The target was a lytic transglycosylase domain-containing protein.

Target sequence: MVVAASAQSRVPERLTYAMVRAESAGDPTALSRTGAMGLMQLMPQTARAYRVDDPYDPWQNLVGGTRYLHDLLARYHGNVTLAVAAYNAGPRAVDRYRGIPPFTETRAYVSRVLRDLGS

Starting antibody Fv: VH: QVQLPESGPRLVKPSETLSLTCSVSGESIGRRILQWTWIRQHPGKGLEWIGNIFLRGVTNYSPSLKTRLTISIDTSKNQFYLRLNSATAADTAVYYCARDGSSSRKGSRPDFGMDVWGQGTTVTVSS VL: DIVMTQSPLSLPVTPGEPASISCRSSQSVQLIVGKNLLDWYLQKPGQSPQLLIYLASNRASGVPDRFSGSGSGTYFTLKISRVEAEDVGVYYCMQTLQAPYTFGQGTKVEIK

This is the structural model for those sequences.
Amino acid sequence: MVVAASAQSRVPERLTYAMVRAESAGDPTALSRTGAMGLMQLMPQTARAYRVDDPYDPWQNLVGGTRYLHDLLARYHGNVTLAVAAYNAGPRAVDRYRGIPPFTETRAYVSRVLRDLGS
Amino acid sequence: QVQLPESGPRLVKPSETLSLTCSVSGESIGRRILQWTWIRQHPGKGLEWIGNIFLRGVTNYSPSLKTRLTISIDTSKNQFYLRLNSATAADTAVYYCARDGSSSRKGSRPDFGMDVWGQGTTVTVSS
Amino acid sequence: DIVMTQSPLSLPVTPGEPASISCRSSQSVQLIVGKNLLDWYLQKPGQSPQLLIYLASNRASGVPDRFSGSGSGTYFTLKISRVEAEDVGVYYCMQTLQAPYTFGQGTKVEIK
Repeated sequence: MVVAASAQSRVPERLTYAMVRAESAGDPTALSRTGAMGLMQLMPQTARAYRVDDPYDPWQNLVGGTRYLHDLLARYHGNVTLAVAAYNAGPRAVDRYRGIPPFTETRAYVSRVLRDLGS
Repeated sequence: QVQLPESGPRLVKPSETLSLTCSVSGESIGRRILQWTWIRQHPGKGLEWIGNIFLRGVTNYSPSLKTRLTISIDTSKNQFYLRLNSATAADTAVYYCARDGSSSRKGSRPDFGMDVWGQGTTVTVSS
Repeated sequence: DIVMTQSPLSLPVTPGEPASISCRSSQSVQLIVGKNLLDWYLQKPGQSPQLLIYLASNRASGVPDRFSGSGSGTYFTLKISRVEAEDVGVYYCMQTLQAPYTFGQGTKVEIK
């Protein structure tokens, strides 16, 4: 599923795998305290924006998440670090701080994803 | 056809707890990953979002009500609930429950947003 | 909190004429380019609200094509190409980008 969704959304499959591991550890039923859902931890507003009907369905979640990731990569001109930071903190925060926001969670998330991607 | 009738006492005394039930019919509250939402409307005023609940009990509350507000869900009864402690006259309103999310029923196109609302129930907080 | 401001607050119309309602937000309600978390609702007299438009421009099921939504960021418009008598009521915009979710004050549409 990851390979197919990544190809469809035109994002690197290695990046998608790294993000799935960081977001949910591969658990399609994951639900965070703040309402993030499924493999790529889609927030309700993100699921709505990408028309994800069932965010716990692995295919729907991966397609929605990789489409969002694609749009973030496009916004940051292919800069993976900024796109990954924006996936966690939102693009408004990345734009405001002109880089990785000074949030402990976001900096740890970016480090984890980039480390995984490099291995 | 999904319906969301609200029920509960229409008159609440000040300082007491305002309690409402939203009964979901036409679909299982536990089979869908939707937000179940409470909205209120003060007399002659506009709509106010109170809060919502996800399946598994994750809640978001309006900050102005957060300290008094509990939203809960019982999937076995196909119901979700509003409890607002320490009621005042300012809590007098029509209360609506709503489904916030999409439907995957056969023949339905997905809509996003509050696509199904209850009929509303008027609650008066008065001595 | 994101404050939603509608204009006009009262809109008398003649059937068959177009109508336009604007909604401004104190902060952007855009998640990313092309994805605006802005909905429109109609509350007809004596009824519960009903969804008209979601994601700024998508008509909900069963909503006539005379209704259209547009805009992005902080400024949005609902248009009715030809008002019908059944379109009377109060129109609300609502943002769902971040909690607390917030409505505009409402625009009352009435027949002249």

Every structure and every effect on binding described here came from computation, not from experiment.

The first trial was H:Q35N/L:Y54K (H: and L: mark the binder's heavy and light chains, each numbered sequentially). Predicted affinity fell sharply relative to the starting design, which remained the incumbent. H:Q35, in CDR-H1, had packed against target P44, whereas asparagine, one methylene shorter, made no lasting contact. The framework residue L:Y54 had only grazed target R51, and lysine lost even that. Elsewhere, H:F54 let go of target G35, and H:S102 lost its hydrogen bond to target D53. Shorter reach and a positive charge near an arginine were both plausible causes, but the paired edits could not be separated.

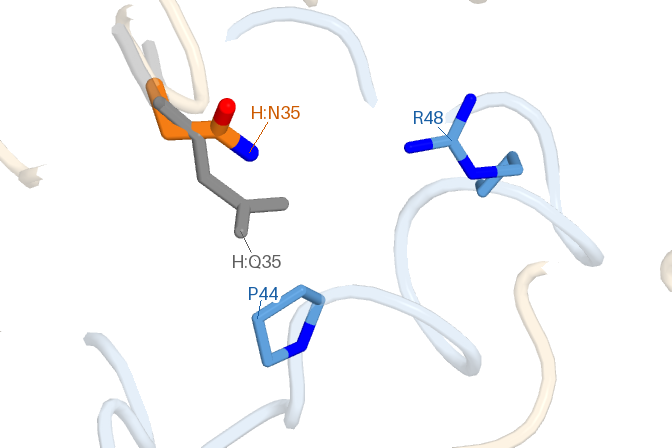
H:Q35N is shown with target P44 and R48, with the old side chain in gray, the new one in orange and the target's residues in blue. Here and below, any dashes link polar atoms that lie close in one sampled model; some don't hold up in repeat predictions, and the text doesn't count them.

When H:R32K was applied, modelled binding stayed about the same, and the edit was not kept. Arginine at this CDR-H1 position formed a salt bridge with target D53, and lysine formed one too. Both carry a positive charge on a long, flexible side chain, so the particular shape of arginine's guanidinium group seemed unnecessary here.

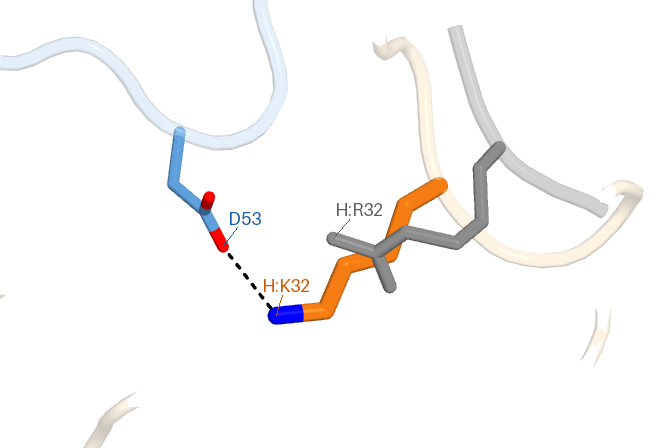
H:R32K is shown with target D53.

H:S104T/L:T96R, placed in the incumbent, shifted predicted binding strongly for the worse and was discarded. H:S104, in CDR-H3, had made no consistent contact, while L:T96, in CDR-L3, had lightly touched target Q45 and R48. The variant could not be placed on the target with confidence, so there were no new contacts to interpret. A bulky arginine beside target R48 might have brought crowding and repulsion, but the added methyl group at H:104 could not be ruled out.

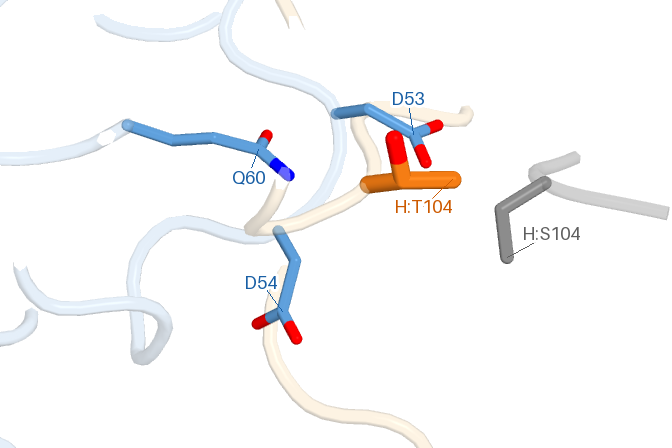
H:S104T is shown with target D53, D54 and Q60, with the variant overlaid on the earlier design's pose.

H:R56Y/L:S28T was computed to destabilize the complex greatly and was also set aside. In CDR-H2, H:R56 had hydrogen-bonded to the backbone of target T29 and packed against target L31. In CDR-L1, the backbone of L:S28 had hydrogen-bonded to target R92. Again, no reliable binding arrangement emerged. Tyrosine lacks arginine's flexible reach and array of hydrogen-bond donors, while threonine's branch can alter a loop's preferred shape, so either edit could have been responsible.

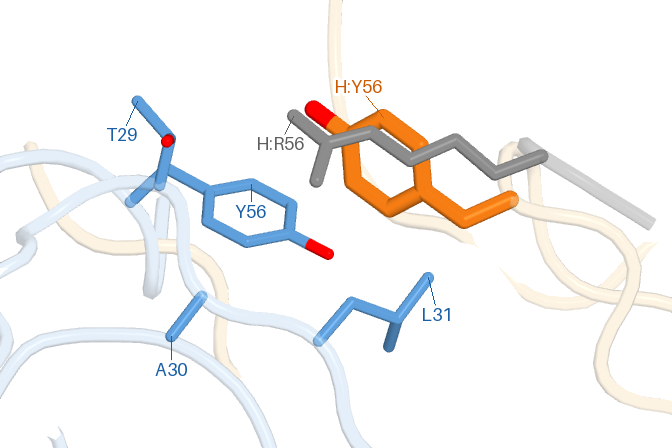
H:R56Y is shown with target T29, A30, L31 and Y56, with the variant superimposed on the earlier design's pose.

Predicted affinity for the H:F112L/L:Y54H variant went down, and the incumbent stood. H:F112, in CDR-H3, had rested against target R48, R51 and V52, and leucine kept the arginines but lost the valine. Histidine at L:54 only brushed target R48 and R51. The backbone of H:P110 gained a hydrogen bond to target R51, but H:Q35 left target P44 and H:F54 left target G35. Those losses echoed the first trial, which had also replaced L:Y54, suggesting that this tyrosine might support the interface indirectly.

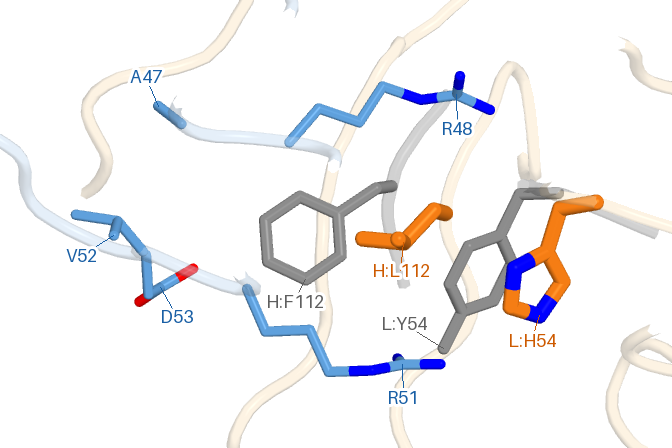
H:F112L/L:Y54H is shown with target A47, R48, R51, V52 and D53.

With H:F112T alone, binding was expected to remain roughly unchanged, and the edit was not adopted. The small, polar threonine packed only against target R48, and the hydrogen bond from H:S102 to target D53 disappeared. Evidently the model did not require an aromatic ring here, and a visible contact could be lost at little cost. This cast more suspicion on L:Y54H in the previous trial, although leucine itself had not been tested alone.

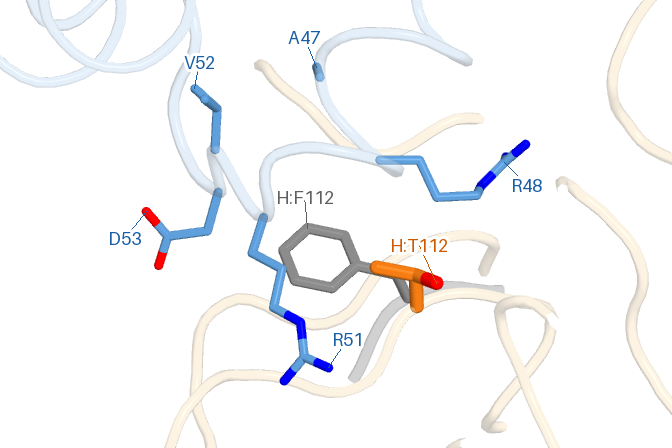
H:F112T is shown with target A47, R48, R51, V52 and D53.

L:L37Q moved predicted binding far in the unfavorable direction and was rejected. This CDR-L1 leucine had packed against target Q45 and R48, and with glutamine the model found no dependable pose. Although those target residues have polar tips, their methylene stems offer a nonpolar surface. Leucine probably suited that surface, or helped hold its own loop in shape, in a way that a polar amide could not.

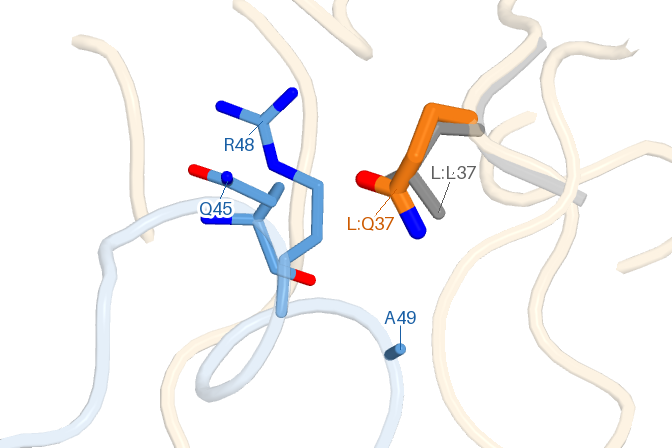
L:L37Q is shown with target Q45, R48 and A49, with the variant laid over the earlier design's pose.

L:V33P left the computed stability of the complex about where it was, so valine stayed. In CDR-L1, L:V33 had barely reached target R75, whereas proline packed against it. H:L34 also gained contact with target M37, and the backbone of L:Q30 formed a hydrogen bond to target R92. The loop appeared to tolerate proline's restricted backbone, but the extra contacts brought no clear benefit, for reasons the structure did not reveal.

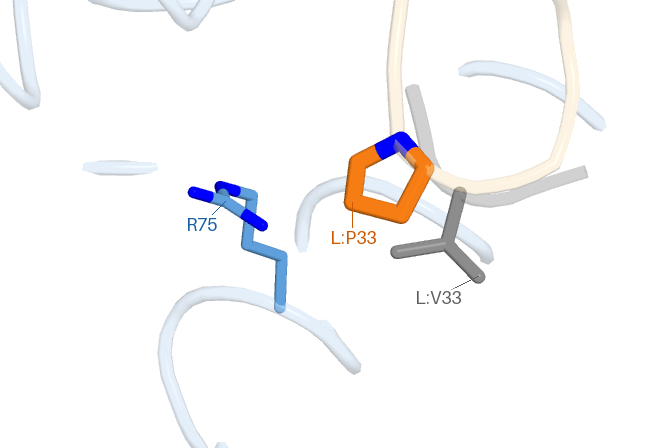
L:V33P is shown with target R75.

Predicted affinity rose with L:N58D, and this variant became the incumbent. The CDR-L2 asparagine had hydrogen-bonded to target R51, and aspartate turned that contact into a salt bridge. The two side chains are nearly identical in size and shape, so the edit supplied a complementary charge without demanding more room. With no other contacts changing, that charge was the likeliest source of the gain.

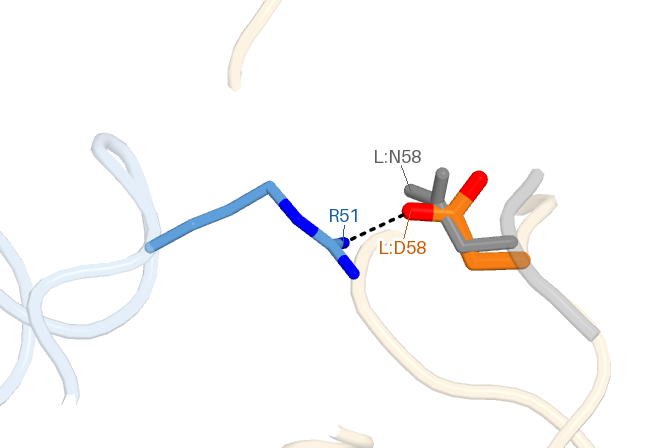
L:N58D is shown with target R51.

When H:G113P/L:L31F was applied to the new incumbent, modelled binding weakened greatly, and neither edit was retained. At H:113 in CDR-H3, glycine and proline alike only skimmed target R48. In CDR-L1, L:L31 had packed against target T46 and Y68, and phenylalanine extended this to Q45, A49 and Y50. H:R32 gained a salt bridge to target D54, but H:F112 lost target V52, and L:L97 lost its backbone hydrogen bond to target Q45. Proline might have strained a loop that needed glycine's freedom, or the larger ring might have displaced its neighbors.

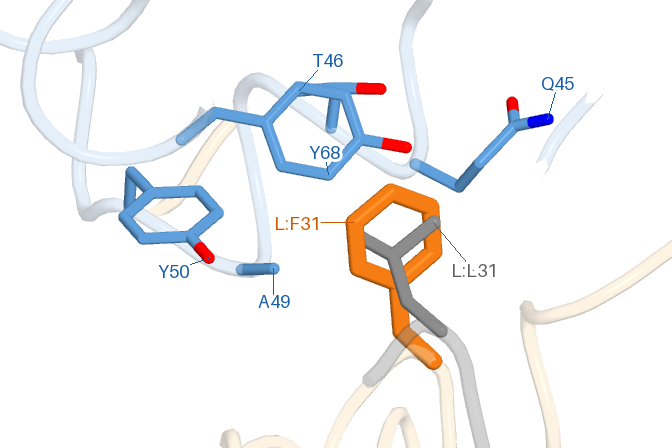
L:L31F is shown with target Q45, T46, A49, Y50 and Y68.

L:Q98E/L:A99Y shifted predicted binding favorably, and both CDR-L3 edits joined L:N58D in the incumbent. L:Q98 had grazed target R92, but glutamate made no persistent contact, so a new salt bridge was not the explanation. L:A99 had had no regular partner, whereas tyrosine lightly touched target T34, M43 and P44. Elsewhere, H:V58 gained target T34, L:I32 exchanged target L72 for P91, and H:F112 lost contact with target D53. Tyrosine may have filled spare space, and glutamate may have offered longer-range attraction to the target's arginines, but neither could be credited individually.

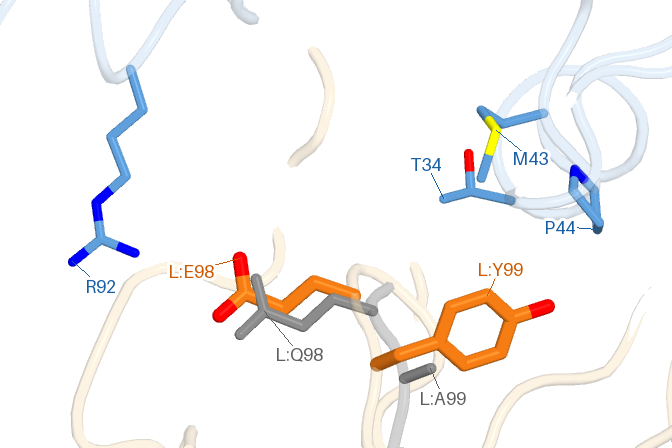
L:Q98E/L:A99Y is shown with target T34, M43, P44 and R92.

L:L97M was predicted to destabilize the complex and was not carried forward. The backbone of this CDR-L3 leucine had hydrogen-bonded to target Q45, whereas methionine only brushed that residue. The recently gained contacts of H:V58 with target T34 and L:I32 with target P91 also vanished, although L:I32 regained target L72 and L:T96 packed against target R48. Methionine has the same backbone groups as leucine, so the effect was probably indirect, with the branched side chain better at holding the loop in position.

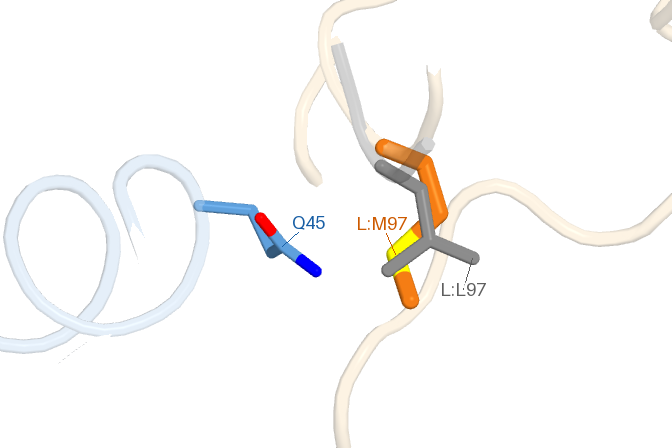
L:L97M is shown with target Q45.

Predicted affinity for the L:I32V variant was about level with the incumbent's, and isoleucine was retained. In CDR-L1, it had packed against target D71, R75 and P91, while the smaller valine settled against Y68 and D71. Both side chains are branched and hydrophobic, and this patch seemed able to accommodate either through a change of packing partners.

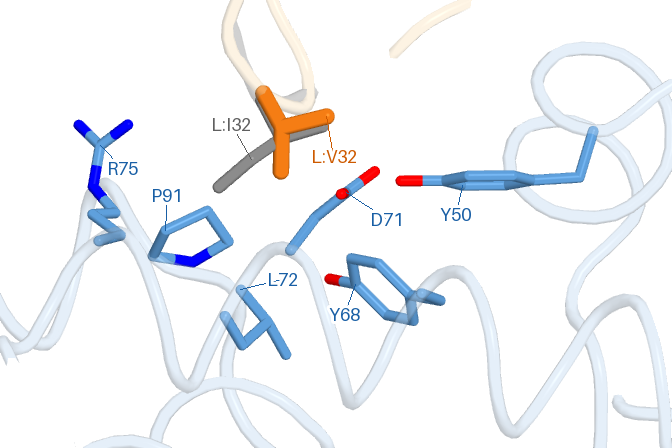
L:I32V is shown with target Y50, Y68, D71, L72, R75 and P91.

When L:L31F was applied by itself, computed binding weakened, so leucine stayed. As before, the ring added target Q45, A49 and Y50 to leucine's partners, T46 and Y68. L:L37 gained target A49 and L:L55 gained target R51, but L:I32 traded target R75 and P91 for L72, and H:F54 lost target L31. Phenylalanine thus touched more of the target while apparently fitting less well, perhaps because its bulk shifted the surrounding interface. The penalty was milder than with H:G113P alongside, hinting that proline had added its own cost, although the incumbent had changed in between.

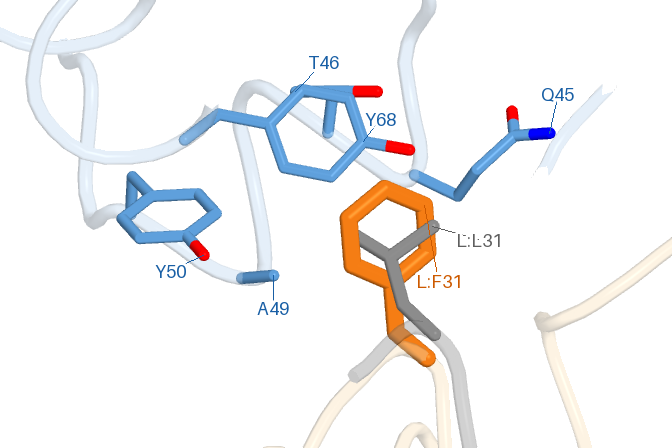
L:L31F is shown with target Q45, T46, A49, Y50 and Y68.

H:Q35D, introduced into the incumbent, lowered predicted affinity and was dropped. Like asparagine earlier, aspartate failed to keep glutamine's packing against target P44. H:F54 also lost target L31, while L:I32 regained target L72. Both replacements at H:35 were a methylene shorter than glutamine, which pointed to reach as the shared problem, although partly burying a charge might have cost aspartate something more.

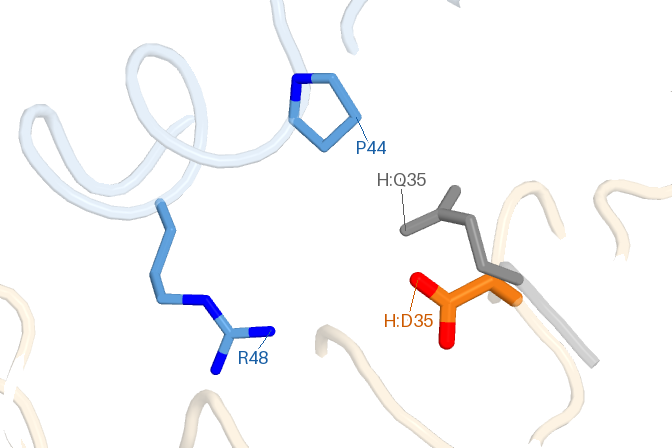
H:Q35D is shown with target P44 and R48.

The best design overall was therefore L:N58D/L:Q98E/L:A99Y, which was predicted to bind far better than the starting antibody and had a confidently modelled interface.

Final design: VH: QVQLPESGPRLVKPSETLSLTCSVSGESIGRRILQWTWIRQHPGKGLEWIGNIFLRGVTNYSPSLKTRLTISIDTSKNQFYLRLNSATAADTAVYYCARDGSSSRKGSRPDFGMDVWGQGTTVTVSS VL: DIVMTQSPLSLPVTPGEPASISCRSSQSVQLIVGKNLLDWYLQKPGQSPQLLIYLASDRASGVPDRFSGSGSGTYFTLKISRVEAEDVGVYYCMQTLEYPYTFGQGTKVEIK

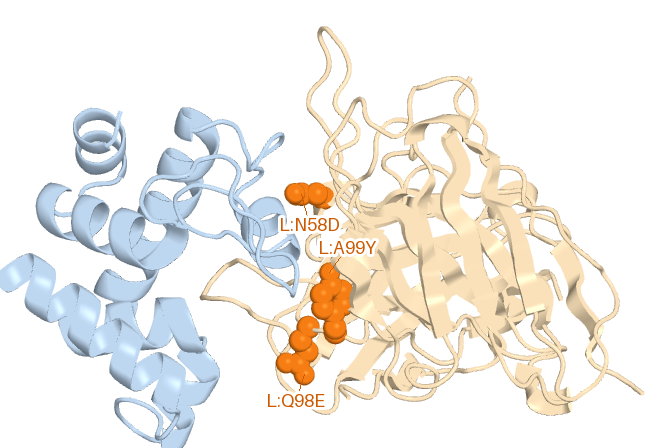
The whole final complex is shown with the target in pale blue, the binder in pale orange and the side chains that differ from the start as orange spheres.

Taken together, the predictions favored a binder that met the target's P44 to R51 stretch with complementary charge and well-sized packing. Aspartate at L:58, facing target R51, was the clearest single gain, and the untested H:D100 similarly paired with target R48. Leucine was preferred at L:37 against target Q45 and R48, at L:31 against target T46 and Y68, and at L:97, whose backbone bonded to target Q45. Glutamine at H:35 provided the reach to target P44, and glutamate at L:98 with tyrosine at L:99 was favored as a pair. Farther out, H:F54, H:R56 and H:V58 covered the target loop around L31, and CDR-H3 serines hydrogen-bonded to target D53, though their individual contributions were not established.

The model tolerated lysine at H:32, threonine at H:112, valine at L:32 and proline at L:33. It disfavored a polar amide at L:37, an aromatic ring at L:31, methionine at L:97 and shorter side chains at H:35. Replacing L:Y54, H:R56 or H:G113, or putting arginine at L:96, looked risky, but only on the evidence of paired edits. Against this target, the predictions rewarded matched charge and fit more dependably than additional contacts.